A surface that mixes greasy side chains with polar and charged ones poses an awkward problem: a binder has to cover the hydrocarbon without stranding the polar groups that give up their water. The site here is such a surface, on an isochorismatase family protein from Lachnospiraceae, possibly one domain of it. The binder is a nanobody. Nothing is measured in a lab: structures and outcomes alike come from computational prediction.

Target sequence: MGLDYLREKGKDTVIIVGLQTDYCIDATVKCGFEHGLKMIVPANTNSTIDNKYMTAENSYRYYNEFMWNGRYAECISFEKTLELINR

Starting nanobody: QVKLQESGGGLVQPGGSLRLSCASSVPVSSFLYMGWYRQAPGKQRELVAGIFSSGRTEYADSVKGRFTISRDDAKNTVFLQMNSLTTEDTAVYYCNAFRIERGNLYLYWGQGTQVTVSS

The two are predicted to dock like this:
Amino acid sequence: MGLDYLREKGKDTVIIVGLQTDYCIDATVKCGFEHGLKMIVPANTNSTIDNKYMTAENSYRYYNEFMWNGRYAECISFEKTLELINR
Amino acid sequence: QVKLQESGGGLVQPGGSLRLSCASSVPVSSFLYMGWYRQAPGKQRELVAGIFSSGRTEYADSVKGRFTISRDDAKNTVFLQMNSLTTEDTAVYYCNAFRIERGNLYLYWGQGTQVTVSS
Repeated sequence: MGLDYLREKGKDTVIIVGLQTDYCIDATVKCGFEHGLKMIVPANTNSTIDNKYMTAENSYRYYNEFMWNGRYAECISFEKTLELINR
Repeated sequence: QVKLQESGGGLVQPGGSLRLSCASSVPVSSFLYMGWYRQAPGKQRELVAGIFSSGRTEYADSVKGRFTISRDDAKNTVFLQMNSLTTEDTAVYYCNAFRIERGNLYLYWGQGTQVTVSS
């Protein structure tokens, strides 16, 4: 329930989805990056809850739009992700 | 075996409303994504609306503010409420769903339901 991924055969690309944005997903994105994997995070496929510093929505935007994209992962649309899978 | 069955299509006047249903033979909570696509004659199939297991939704620009997607886990059904319909909304509407299981992606499509907006 919490976290799922897809890995293309013969490639070092991993697509990651699930929860929680700021916990298990973040840890997995960064771990995969440090192991030399190309990490893809499809839009709208991770989520979390409010914490004492940020709303769930602000956490989502922080990680997907700032922390990960272009640094640890490609954060792209779900439709573009499907195009990659269907090749 | 997963089956998706659309219903609720039909003939409606411009400005009218329709509510499409997509019933699933398995819990809708088991899907990463469920969505509605449409295809008008001579055109490519296009996204209308989608809902993710995260609760987040997405809409095509052409339907924002007019259409609402929702999910009812108890009924194993995803709905598309379509308001302020125009003739440009005439198409066959398809429900689809994606599931990830043990690193594999499973894609399911319904058979489609016709929506016709005409005077």

Numbering runs sequentially along each chain, not by an antibody scheme, and every edit is in the nanobody. At the start, CDR1 and CDR3 meet the target's strand residues D4, L6 and V17 and a helix bearing F78, L82 and I85. CDR2 lies along the target's loop at N44 and T45 and reaches its helical E57 and Y60.

The first variant changes CDR3 with F to M at position 98, G to Y at 103 and N to V at 104, and it ranks lower. The binder's F98 lies against the target's F78 and L82, while G103 and N104 only graze the strand around L6. The variant cannot be placed reliably, so its own contacts are unknown.

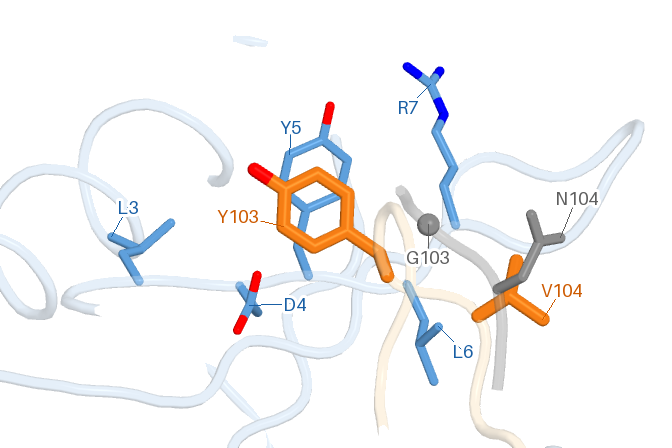
G to Y at 103 and N to V at 104, laid onto the earlier pose near target residues L3 to R7, with old side chains gray, new ones orange and the target blue. In every panel, a dashed line is a polar contact in that particular model; the text follows the consensus of the predictions, so the two can differ.

With S to Y at position 54, T to D at 57 and I to L at 100, the predicted effect is negative. The original S54 hydrogen-bonds to the backbone of the target's N44, I100 covers its D4 and L6, and T57 has no steady partner. Tyrosine may crowd the serine's place, but the pose is too uncertain to say.

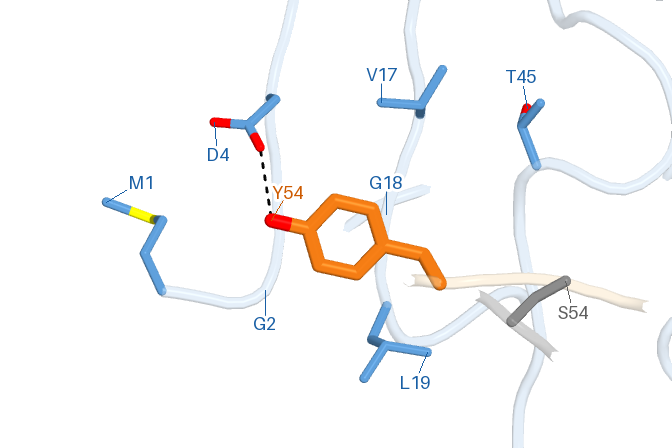
S to Y at 54, with target residues including D4, V17 and T45.

Combining Y to L at position 33, F to W at 98 and N to I at 104 weakens the modelled interaction. Both rings touching the target's F78 from positions 33 and 98 change at once. No dependable arrangement emerges to show which edit matters.

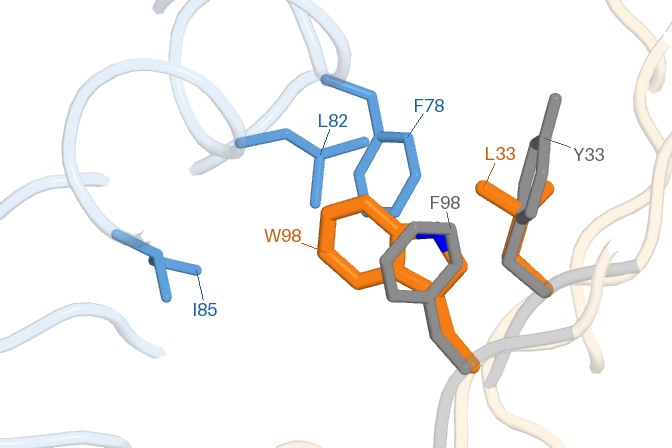
F to W at 98 and Y to L at 33, laid onto the earlier pose by the target's F78, L82 and I85.

Y to I at position 33, F to Y at 52 and G to A at 103 together rank lower. This too alters the binder's rings around the target's F78, since F52 in CDR2 spans that residue, N44 and T45. The placement is again unreliable.

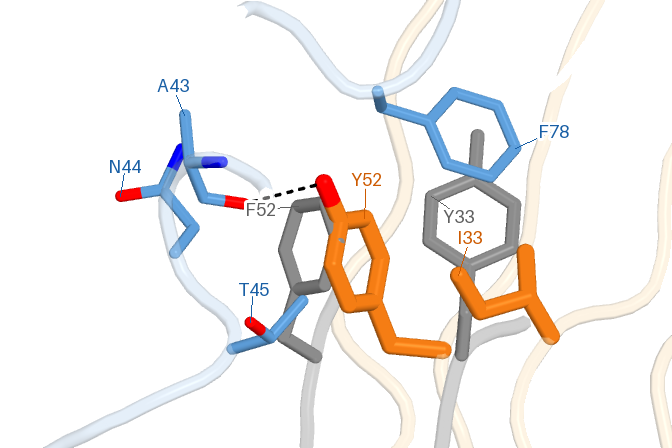
F to Y at 52 and Y to I at 33, near the target's N44, T45 and F78.

On its own, G to T at position 103 has a negative predicted effect. The glycine hardly meets the target's Y5 and L6, so its contacts explain little, and the variant has no trustworthy pose. A side chain branched beside the backbone might restrict the shape of CDR3.

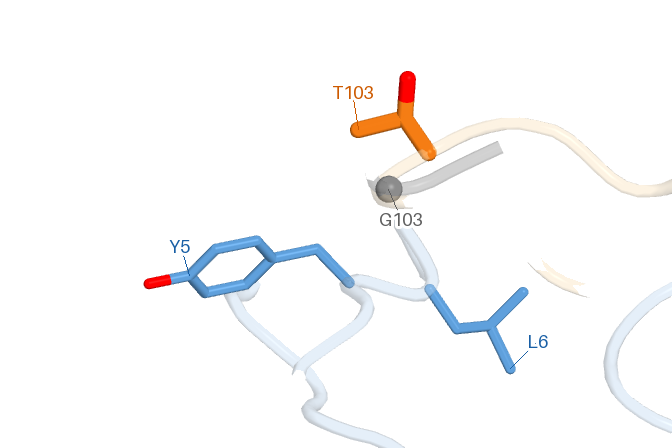
G to T at 103, beside the target's Y5 and L6.

F to I at position 52, also alone, ranks lower, and the model cannot settle on a complex. I infer that a flat ring spans the gap from the target's N44 and T45 to F78 better than a shorter, branched side chain can.

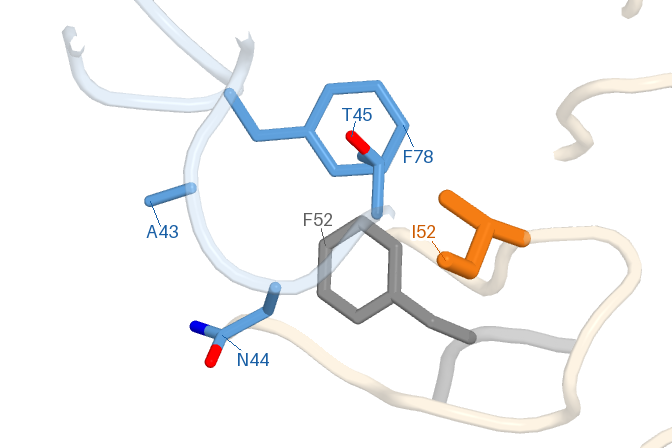
F to I at 52, with the target's A43, N44, T45 and F78.

After F to Y at position 98, the modelled interaction gets much stronger, and this becomes the best design so far. Tyrosine rests on the target's F78 and L82 just as phenylalanine does. Its hydroxyl may suit a partly wet edge of the patch, but no new hydrogen bond appears, and the contacts leave the size of the gain unexplained.

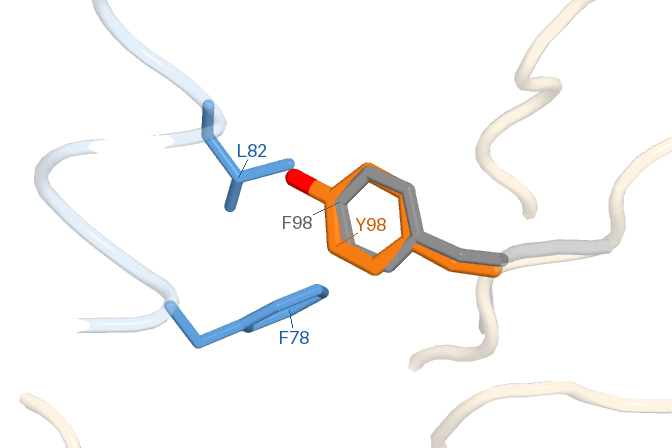
F to Y at 98, against the target's F78 and L82.

L to T at position 32 ranks below the new best design. Leucine in CDR1 now reaches the target's V17, T45 and F78, whereas threonine keeps only T45. The binder's I100 picks up V17, and R102 and G103 gain backbone hydrogen bonds with the target's D4 and Y5, but these apparently cannot replace the lost hydrophobic bridge.

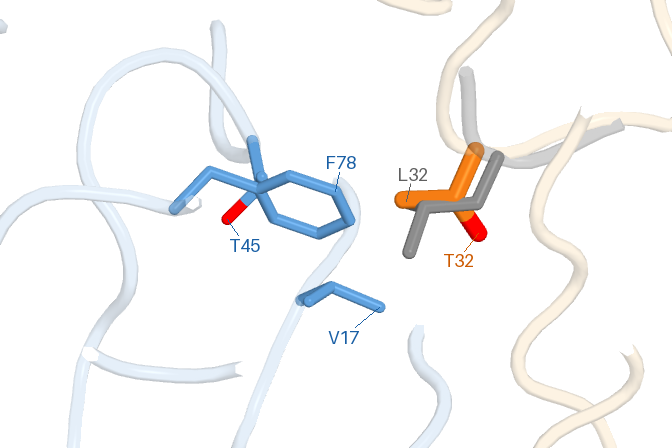
L to T at 32, among the target's V17, T45 and F78.

For L to V at position 32, Y to F at 33 and Y to H at 98, the predicted effect is strongly negative. All three original residues touch the target's F78. A shorter side chain at 32 and a more polar ring at 98 could loosen that cluster, though no reliable pose confirms it.

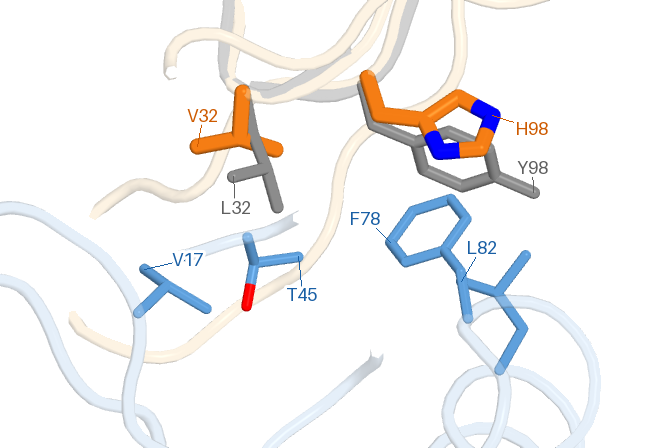
Y to H at 98 and L to V at 32, laid onto the earlier pose near the target's V17, T45, F78 and L82.

A variant with R to S at position 56, I to F at 100 and G to Y at 103 ranks far lower. Serine still hydrogen-bonds to the target's N44 but loses arginine's salt bridge to E57 and its contact with Y60, and the binder's F52 leaves T45. The new rings add contact with the target's Y5, and F100 with V17 as well. Extra strand coverage seems a poor trade for the CDR2 losses, although the edits cannot be separated.

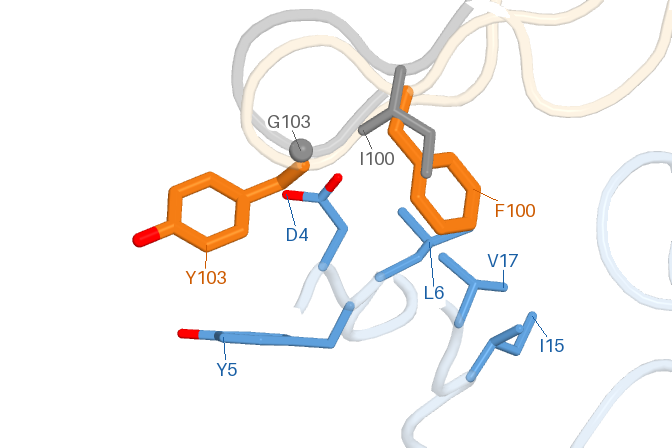
I to F at 100 and G to Y at 103, near the target's D4, Y5, L6 and V17.

Y to L at position 98 makes the modelled interaction much weaker. Leucine still touches the target's F78 and L82, so the partners alone do not explain it. Presumably tyrosine's broad face and polar tip fit here in a way that plain hydrocarbon does not.

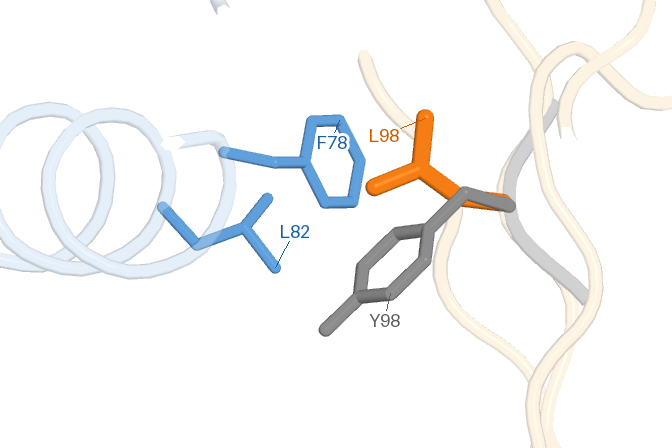
Y to L at 98, beside the target's F78 and L82.

L to S at position 32, F to L at 52 and R to H at 56 rank far lower as a set. They remove the leucine bridge, the ring by the target's N44 and T45, and the arginine paired with its E57. Each loss could matter, and the resulting complex is too uncertain to read.

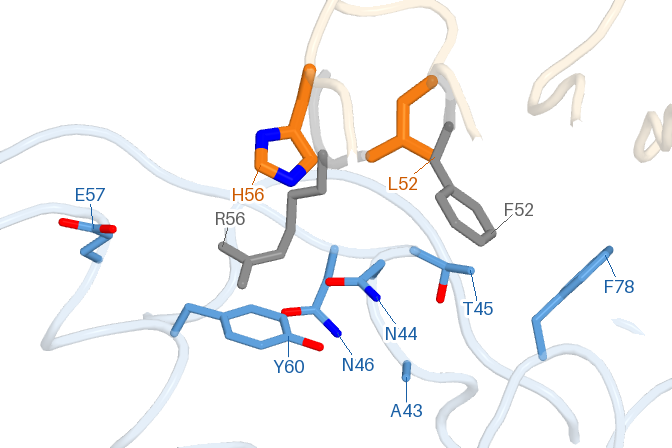
F to L at 52 and R to H at 56, with target residues including N44, E57, Y60 and F78.

Y to R at position 33 has a positive predicted effect and is carried forward. Arginine keeps the contact with the target's F78 and adds a salt bridge to neighbouring E79, a sensible use of a long hydrocarbon stem with a charged tip. The nanobody framework also engages E79, through a hydrogen bond from Y37 and packing from L47, although the binder's E58 now sits close to that like charge.

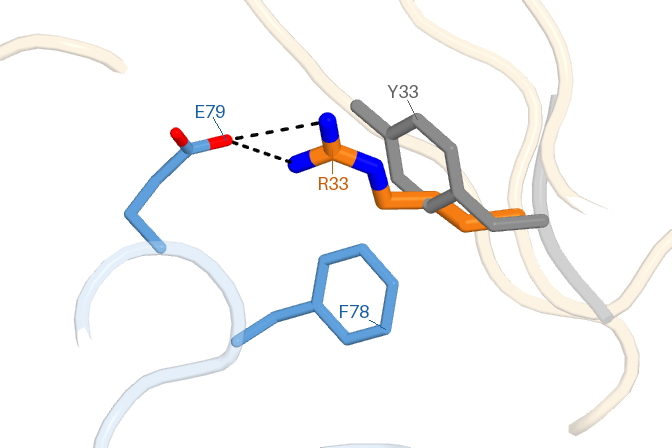
Y to R at 33, with the target's F78 and E79.

With R to W at position 33, Y to W at 98 and G to E at 103, the modelled interaction gets much weaker. Tryptophan cannot form the salt bridge to the target's E79, and two bulky rings may crowd its F78. That remains a guess, as the model finds no convincing placement.

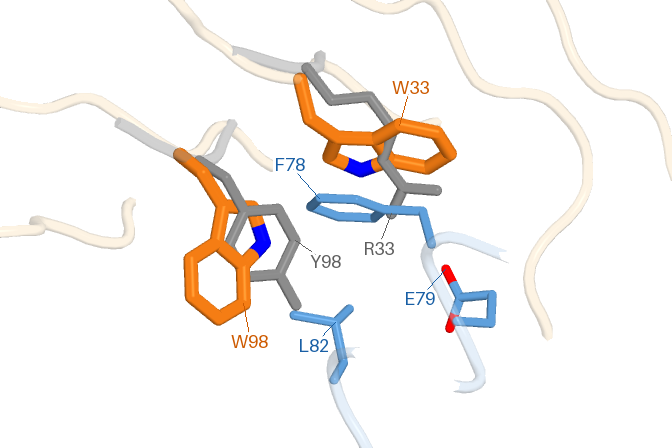
Y to W at 98 and R to W at 33, laid onto the earlier pose by the target's F78, E79 and L82.

S to R at position 53, S to T at 54 and N to R at 104 rank higher, and all three join the best design so far. Where serine only brushes the target's M1, R53 forms a salt bridge with its D4. T54 retains the hydrogen bond to the target's N44 backbone and, with its extra methyl, also nestles against T45, N46 and S47. R104 stays at the fringe of the target's L6. The CDR2 contacts offer a plausible explanation, but no edit is isolated.

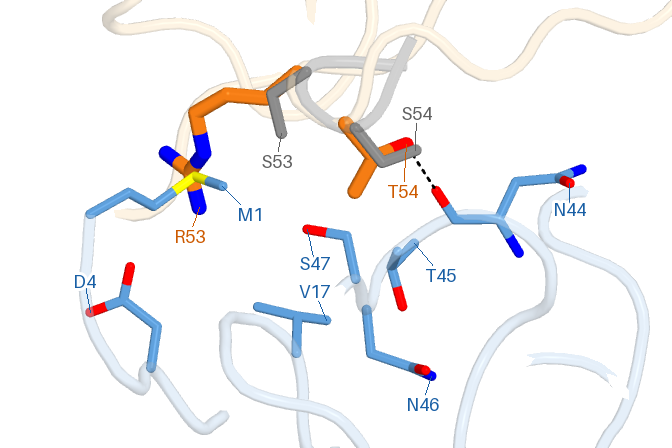
S to T at 54 and S to R at 53, near the target's D4 and its loop from N44 to S47.

G to Q at position 103 leaves the ranking about level and is not kept. Glutamine lies against the target's Y5 and hydrogen-bonds to it, where glycine only skims Y5, L6 and R7. This design can therefore accommodate a side chain here, though immobilising a flexible one may cancel the benefit.

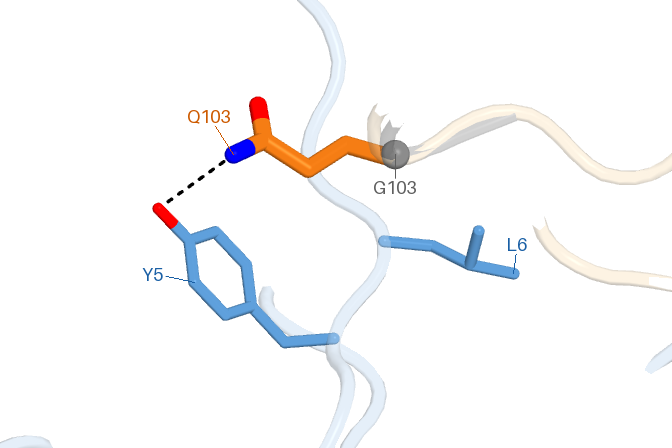
G to Q at 103, next to the target's Y5 and L6.

The predicted effect of R to L at position 104 is negative. Both residues scarcely reach the target's L6, so the contacts give no reason. A polar side chain may simply suit this peripheral spot better.

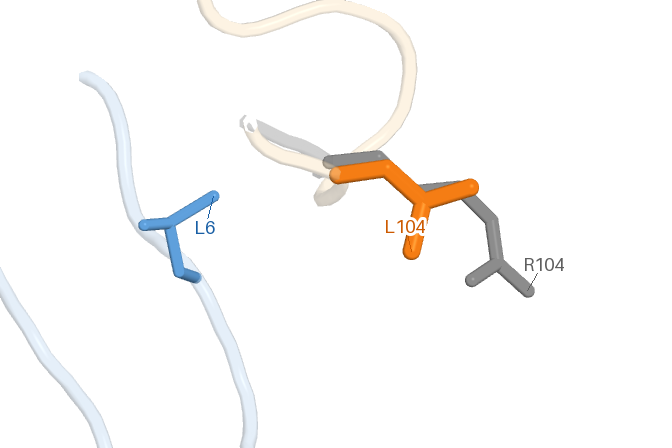
R to L at 104, near the target's L6.

F to Y at position 52, E to K at 58 and Y to F at 98 weaken the modelled interaction. Both rings keep their partners, and lysine turns the like-charge approach to the target's E79 into a salt bridge. However, the binder's Y37 and L47 lose hold of E79, and position 98 gives up the hydroxyl favored earlier. Either loss might outweigh the new ion pair.

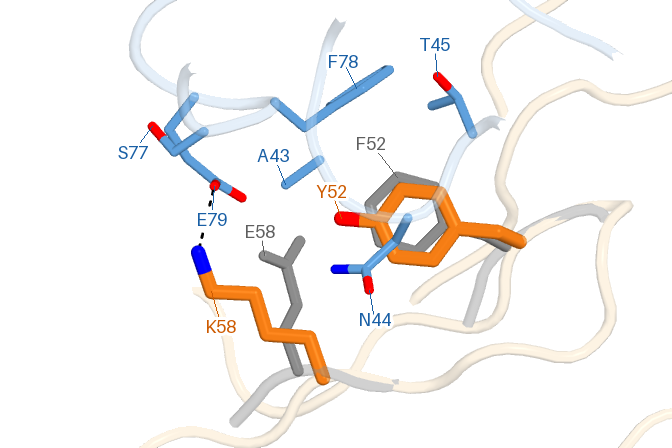
F to Y at 52 and E to K at 58, with target residues including N44, T45, F78 and E79.

F to L at position 31, E to L at 101 and R to N at 104 make little predicted difference and are not adopted. Positions 31 and 101 have no steady target contact before or after, and 104 remains marginal to the target's L6. This suggests arginine is not essential there.

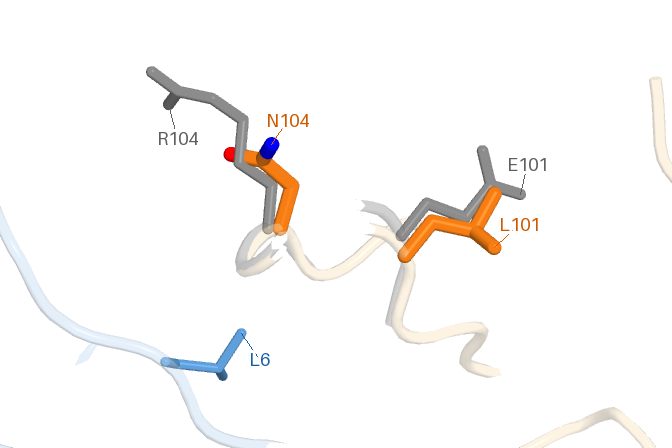
R to N at 104 and E to L at 101, with the target's L6.

The best design overall ranks far above the start and has a confidently predicted interface. It carries Y to R at position 33, S to R at 53, S to T at 54, F to Y at 98 and N to R at 104.

Final nanobody: QVKLQESGGGLVQPGGSLRLSCASSVPVSSFLRMGWYRQAPGKQRELVAGIFRTGRTEYADSVKGRFTISRDDAKNTVFLQMNSLTTEDTAVYYCNAYRIERGRLYLYWGQGTQVTVSS

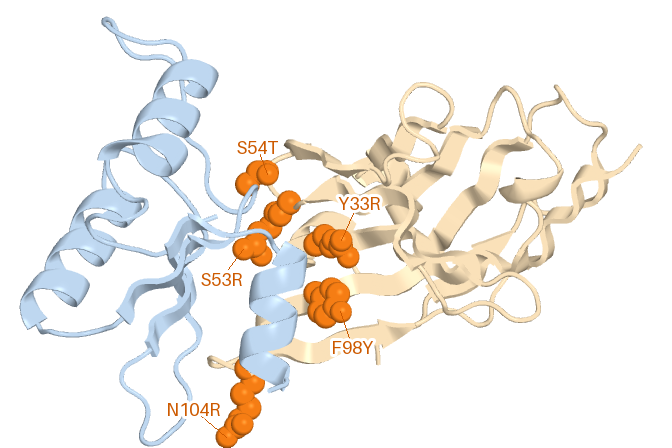
The whole final complex, with the target pale blue, the binder pale orange and side chains that differ from the start as orange spheres.

For this target, the predictions favor a hydrophobic cluster around its F78: leucine at binder position 32 reaching across to V17, phenylalanine at 52 spanning to N44 and T45, and above all tyrosine at 98 covering L82 too. Around that core they favor long, positive side chains, with the binder's R33 facing the target's E79, R53 facing D4 and R56 facing E57, though only R33 is tested alone. A small hydroxyl-bearing residue at 54 fits the target's loop, while I100 and L105 of the binder cover the target's L6.

The predictions argue against shrinking the side chains at 32 or 52, replacing the tyrosine at 98, or putting threonine at 103 or leucine at 104. They also give little reason to chase extra contacts along the target's Y5, or a salt bridge from position 58 that comes at the cost of the framework's hold on E79.